Scientist: The target is the bacterial large ribosomal subunit protein uL23: MKKTVFEIIRRPIVTEKSNYLSSYHNQYVFEVDKRATKTAIREAIETIFDVKVDRVNTMLVPAKQSRNLRNRQMRTRSSAYKKAIVTLAEGERIPIFEGVE

The starting minibinder is: SMSDREVVRLQAKRFLRALRAEPDQNENVREMIRLTREIIDLVERGASVDDVMRVFRRLFGVFQKAEDLSERATVHFFRLIHAVNKFRRRQQ

Folding the sequences together gives this model.
Amino acid sequence: MKKTVFEIIRRPIVTEKSNYLSSYHNQYVFEVDKRATKTAIREAIETIFDVKVDRVNTMLVPAKQSRNLRNRQMRTRSSAYKKAIVTLAEGERIPIFEGVE
Amino acid sequence: SMSDREVVRLQAKRFLRALRAEPDQNENVREMIRLTREIIDLVERGASVDDVMRVFRRLFGVFQKAEDLSERATVHFFRLIHAVNKFRRRQQ
């Protein structure tokens, strides 16, 4: 069964770099479903946030492995995920991201 | 056909139910529950768009910090975002 637009975007990625991208380049970063196409991601963002998207770039971020076993009970791992950098059309903004502290 | 205000109320109640089902009732989840209930109260009282949006921006800020939120709660939050955006635009 086809995933809905509400199941394509997993979460916004908020870092100092992503804040810079949104402030100066009109670009927003999301973790998305690994199987999502650029077209599906565009449709999801345009629907959820009611904006026009100019471009979507995706990359697969590889899984992390444990770097250190100093605490034998603790291993830090993350699964591989797909990251999307969404460039909005000129004049478009997602204001809700800009007011967060 | 429901009004945009009624859709916000519906989606906020669905999000609230999903939050209450979270296995980890940490401080971020409890704060999102509180803020979501406040949104429901504001909408039911006919509060202004500005009042609803003020609380929703706080809710969104907590959501961004909640890194362990379940997929179900996340899906309902994006449905709520969609409803809130339509409500905001239609009231302008």

How does it sit on the target?

Colleague: Binder helix 3 lays Phe56, Phe60, Phe63 and Gln64 against target Pro12, Val14, Ile96, Phe97 and Val100. Helix 4 covers the target around Phe6 to Arg11 and Thr47 to Asp50. All structures and outcomes here are computed predictions, not measurements.

Scientist: With that design as the baseline, is swapping binder His82 to Ala predicted to be an improvement?

Colleague: No, it is roughly equal. His82 packs against target Phe6 and Thr47 and hydrogen-bonds to the Thr47 backbone. Alanine keeps Phe6 and trades Thr47 for Ile48, so that bond seems dispensable.

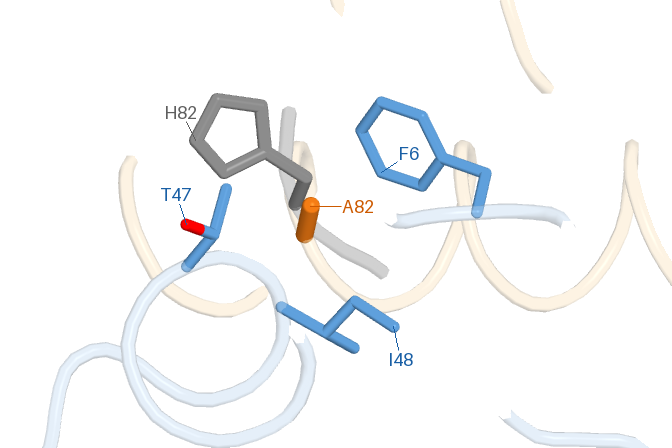
Binder His82 to Ala beside target Phe6, Thr47 and Ile48, with the old side chain gray, the new orange and the target blue. Throughout, dashed lines are the polar contacts of just the one model drawn; the discussion ignores those that don't recur across predictions.

Scientist: True or false: with binder Phe78 to Val, predicted binding falls below the baseline.

Colleague: True. The ring rests on target Ile9, Arg11 and Ile48, whereas the valine variant cannot be placed reliably. Valine is probably too short to span that patch.

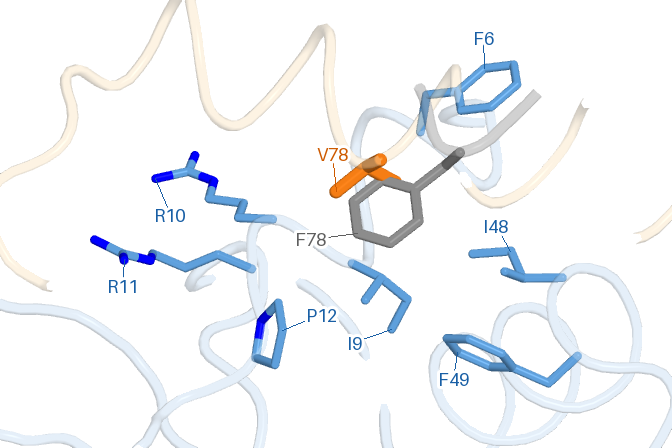
Binder Phe78 to Val amid target Ile9, Arg11 and Ile48.

Scientist: Does the binder lose or gain affinity with Glu67 to Gln plus Arg79 to Ile?

Colleague: Neither, as modelled. Loop position 67 has no stable target contact either way, and isoleucine leans on target Phe6 as arginine does.

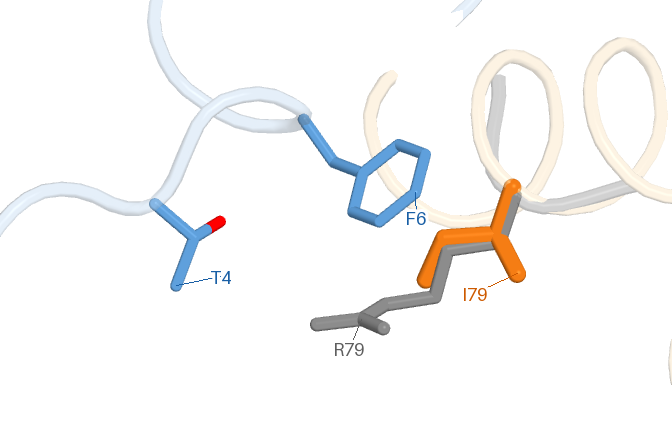
Binder Arg79 to Ile near target Thr4 and Phe6.

Scientist: Is binder His82 to Lys predicted to improve on the baseline?

Colleague: Yes, greatly, and it becomes the baseline. Lysine gives up the hydrogen bond to target Thr47 but packs against Phe6, Thr47 and Ile48 together. Its long, flexible chain may cover this patch better than histidine or alanine. Binder Asn85 also shifts its hydrogen bond from the backbone of target Ile48 to that of Phe49.

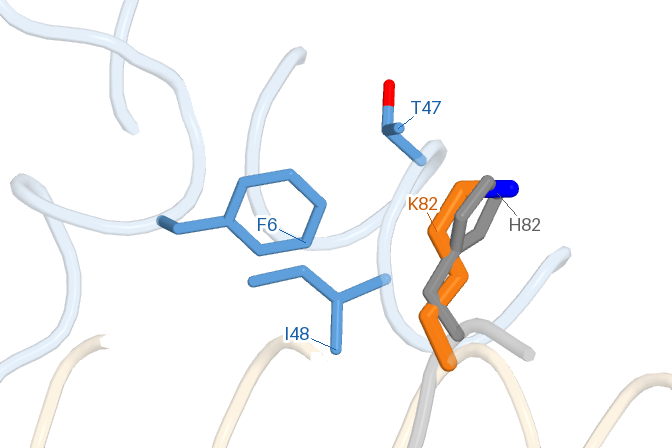
Binder His82 to Lys beside target Phe6, Thr47 and Ile48.

Scientist: True or false: binder Glu71 to Leu with Arg79 to His weakens predicted binding.

Colleague: True. Leucine removes a negative charge near target Glu7 and touches Arg10, while histidine keeps the contact with target Phe6. These contacts don't explain the loss, and neither swap can be singled out.

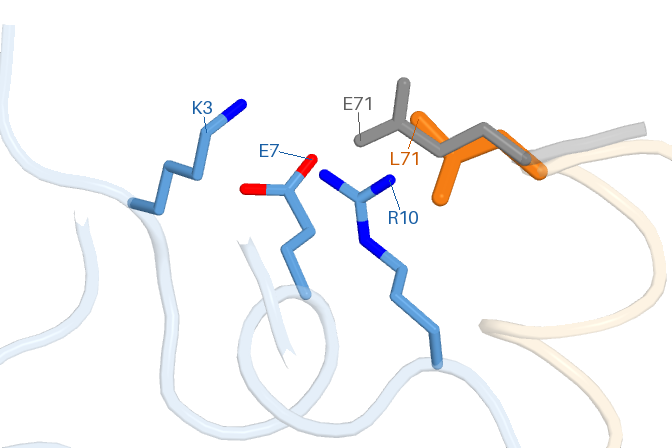
Binder Glu71 to Leu near target Lys3, Glu7 and Arg10.

Scientist: Does pairing binder Asn85 to Thr with Arg88 to Tyr lose or gain affinity?

Colleague: It gains predicted affinity, and both swaps join the baseline. Threonine packs against target Phe49 instead of bonding to its backbone, and tyrosine replaces arginine on target Pro95. Binder Arg57 gains a hydrogen bond to the Pro95 backbone, and both it and binder Ile81 reach target Ile96. More nonpolar packing plausibly suits this hydrophobic patch, though the credit belongs to the pair.

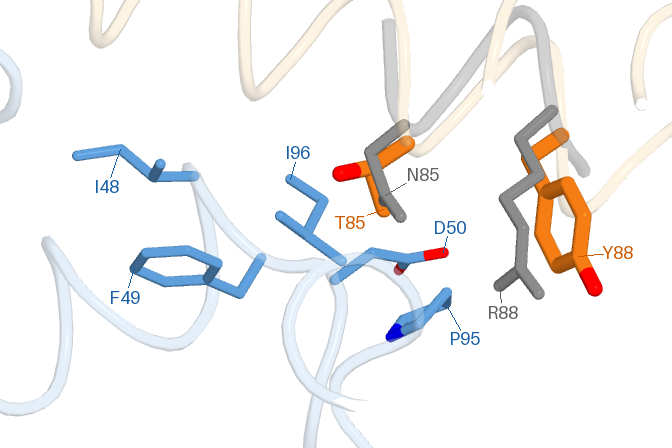
Binder Asn85 to Thr and Arg88 to Tyr by target Phe49, Pro95 and Ile96.

Scientist: Is binder Phe78 to Trp expected to be an improvement?

Colleague: No, about equal, so phenylalanine stays. Tryptophan keeps target Ile9, Arg10 and Ile48, adds neighbours including Phe6, Phe30 and Phe49, and hydrogen-bonds to the Ile9 and Arg10 backbones. Either aromatic ring seems sufficient, with no clear benefit from the extra contacts.

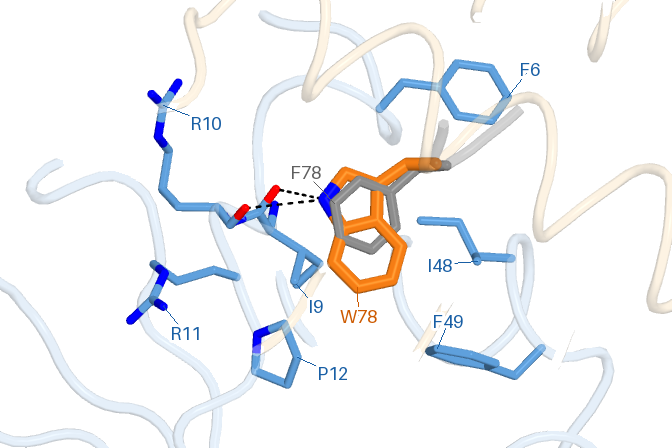
Binder Phe78 to Trp amid target Phe6, Ile9, Arg10 and Ile48.

Scientist: True or false: with Gln64 to Ala, the binder holds the target less well.

Colleague: False; it is predicted to bind better, and Ala64 enters the baseline. Both residues touch target Pro12 and Val14 and bond to Arg11 through their own backbone. The contacts leave the gain unexplained, but a small side chain may fit more easily.

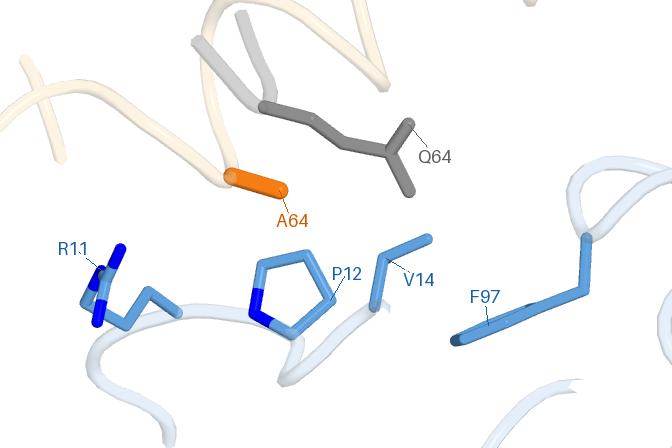
Binder Gln64 to Ala beside target Arg11, Pro12 and Val14.

Scientist: Is affinity lost or gained with binder Phe56 to Lys plus Ala64 to Ile?

Colleague: Predicted affinity drops sharply. Lysine loses the ring's contact with target Ile96, and binder Met53 and Arg57 let go of it too. Isoleucine keeps target Arg11 and Val14 but loses Pro12. Charge at a hydrophobic patch and bulk at 64 could both contribute.

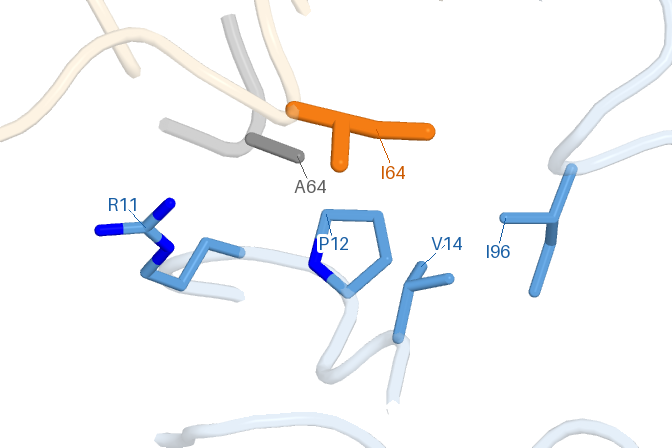
Binder Ala64 to Ile near target Arg11, Pro12, Val14 and Ile96.

Scientist: Does binder Leu69 to Glu improve the prediction?

Colleague: No, it is much the same. This loop leucine only grazes target Arg10, and glutamate finds no lasting partner, so little seems at stake.

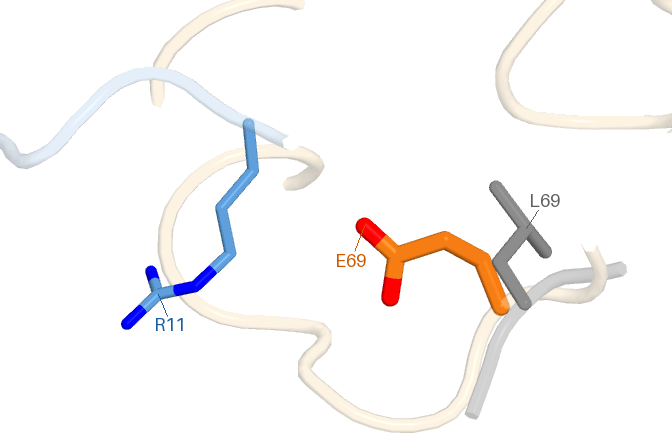
Binder Leu69 to Glu near target Arg11.

Scientist: True or false: binder Ala64 to Leu lowers predicted affinity.

Colleague: True. Leucine keeps alanine's contacts, but binder Phe63 comes off target Arg11 and Pro12, and binder Arg57 off target Ile96. The larger side chain may nudge helix 3 away.

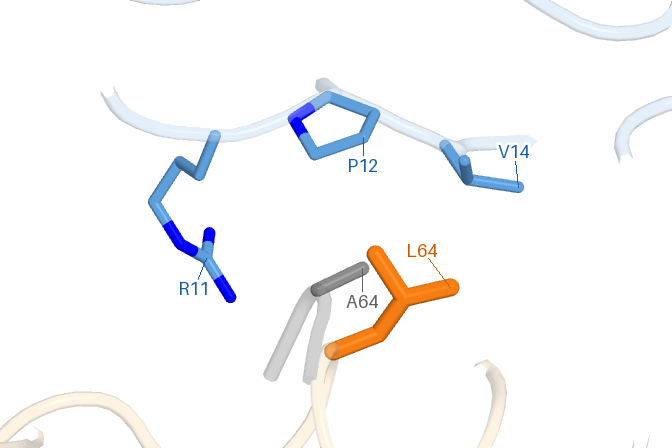
Binder Ala64 to Leu beside target Arg11, Pro12 and Val14.

Scientist: Does binder Phe60 to Asp lose or gain affinity?

Colleague: It loses heavily in the prediction. Phenylalanine sits against target Pro12, Ile96 and Phe97; with aspartate, no dependable binding arrangement emerges. A short, charged group is probably costly to bury among those nonpolar residues.

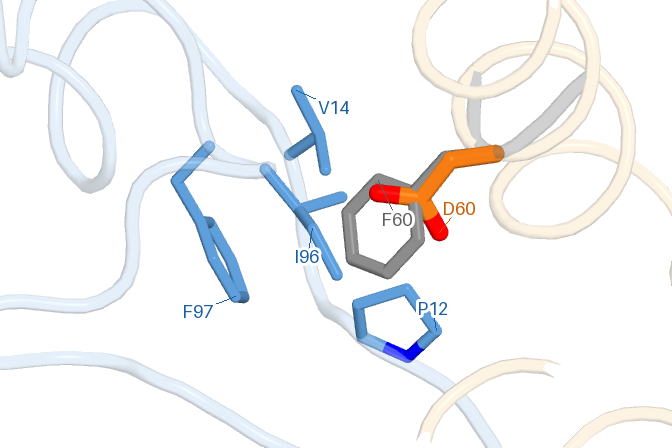
Binder Phe60 to Asp, laid onto the baseline's pose, by target Pro12, Val14, Ile96 and Phe97.

Scientist: Is binder Phe60 to Met with Lys65 to Gln a predicted improvement?

Colleague: No, roughly a tie. Methionine keeps target Ile96 and Phe97 and exchanges Pro12 for Val100, suggesting another sizeable hydrophobic residue can serve. Position 65 merely brushes target Val14 instead of Arg11.

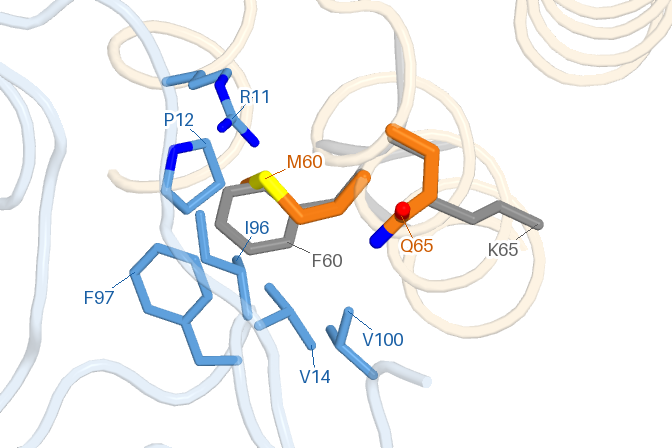
Binder Phe60 to Met and Lys65 to Gln near target Val14, Ile96, Phe97 and Val100.

Scientist: True or false: binder Arg79 to Gln binds less well than the baseline.

Colleague: False; it is expected to bind about as well. Glutamine still lies against target Phe6, so arginine's charge appears unnecessary.

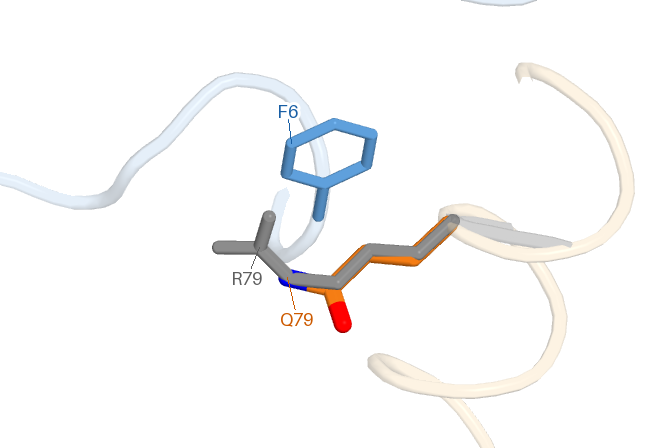
Binder Arg79 to Gln beside target Phe6.

Scientist: Does the variant with binder Phe60 to Trp and Thr85 to Arg lose or gain affinity?

Colleague: The computed loss is large. In the baseline, these positions cover target Pro12, Ile96, Phe97 and Phe49, but the variant has no trustworthy placement. Either larger side chain might crowd the interface.

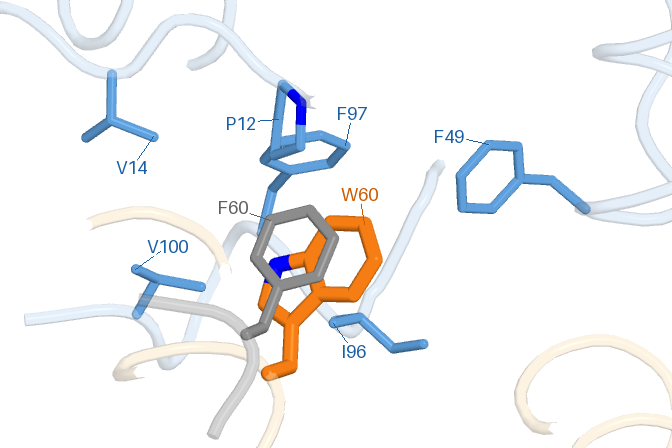
Binder Phe60 to Trp near target Pro12, Ile96 and Phe97.

Scientist: Is binder Leu69 to Phe predicted to beat the baseline?

Colleague: No, they are about level. Leucine's faint touch on target Arg10 goes, and the ring makes no persistent contact, much like glutamate there.

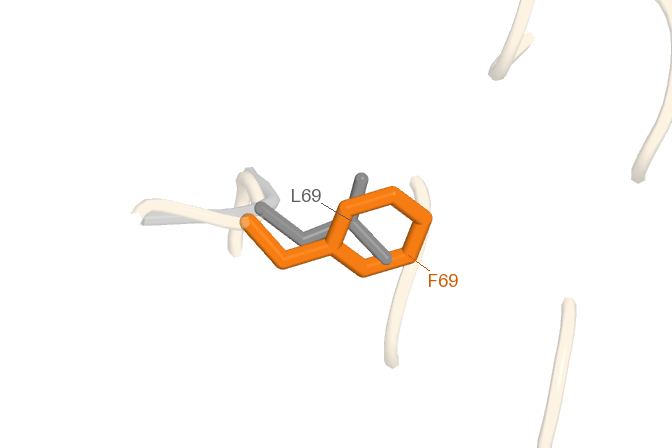
Binder Leu69 to Phe, with no target residue close enough to draw.

Scientist: True or false: binder Ile81 to Leu plus Arg89 to Glu weakens modelled binding.

Colleague: True, severely. Leucine keeps target Phe49 but loses Ile48 and Ile96. Arg89 hydrogen-bonds to the backbones of target Phe49 and Arg93, whereas glutamate puts a negative charge beside target Asp50. Poorer packing and repulsion may both matter.

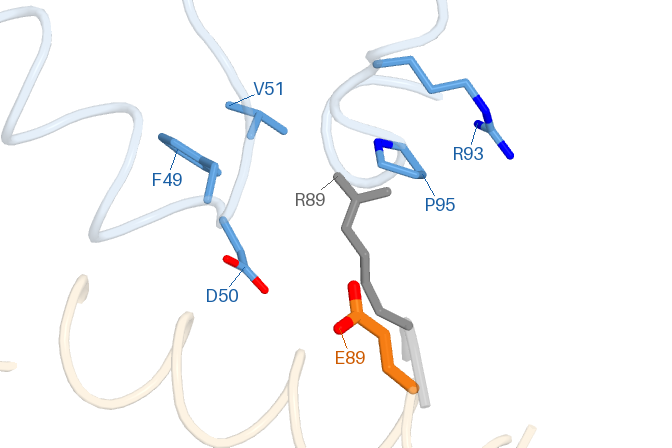
Binder Arg89 to Glu near target Phe49, Asp50 and Arg93.

Scientist: Does binder Lys65 to Glu lose or gain predicted affinity?

Colleague: Neither. Lysine hardly reaches target Arg11, and glutamate forms no stable contact despite its complementary charge.

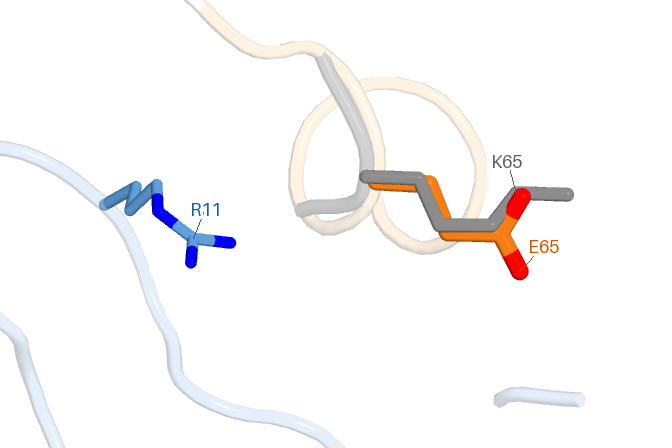
Binder Lys65 to Glu near target Arg11.

Scientist: Which design ranks best overall?

Colleague: The one carrying Gln64 to Ala, His82 to Lys, Asn85 to Thr and Arg88 to Tyr. It is predicted to bind far better than the start, with a confidently modelled interface.

Its sequence is: SMSDREVVRLQAKRFLRALRAEPDQNENVREMIRLTREIIDLVERGASVDDVMRVFRRLFGVFAKAEDLSERATVHFFRLIKAVTKFYRRQQ

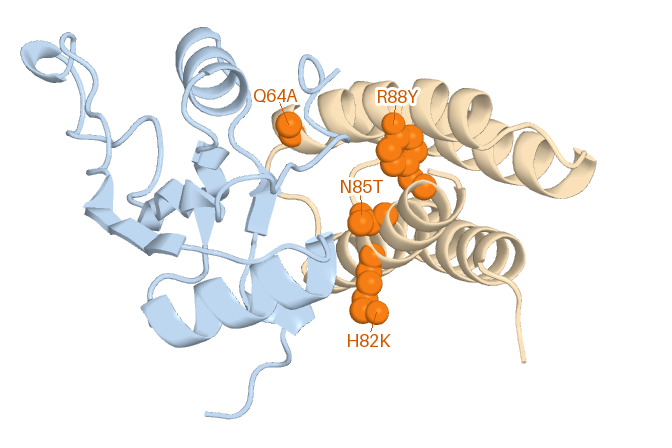
The final complex, with the target pale blue, the binder pale orange and side chains changed from the start as orange spheres.

Scientist: What does this target want from a binder?

Colleague: The predictions favor mostly nonpolar packing from two helices. On binder helix 3, that means Phe56 and a sizeable hydrophobic residue at 60 against target Ile96, with a small residue at 64 beside target Pro12 and Val14.

On helix 4, they favor an aromatic at 78 and lysine at 82, both reaching target Ile48. They also favor Thr85 and Tyr88 together against target Phe49 and Pro95, and keeping binder Ile81 and Arg89. Binder positions 65, 67, 69 and 79 appear tolerant but offer no gain in these variants.

They argue against aspartate at 60, leucine at 64 and valine at 78. From paired swaps alone, they also caution against charge at 56, extra bulk at 60 and 85, Leu71 with His79, and an acid at 89 facing target Asp50.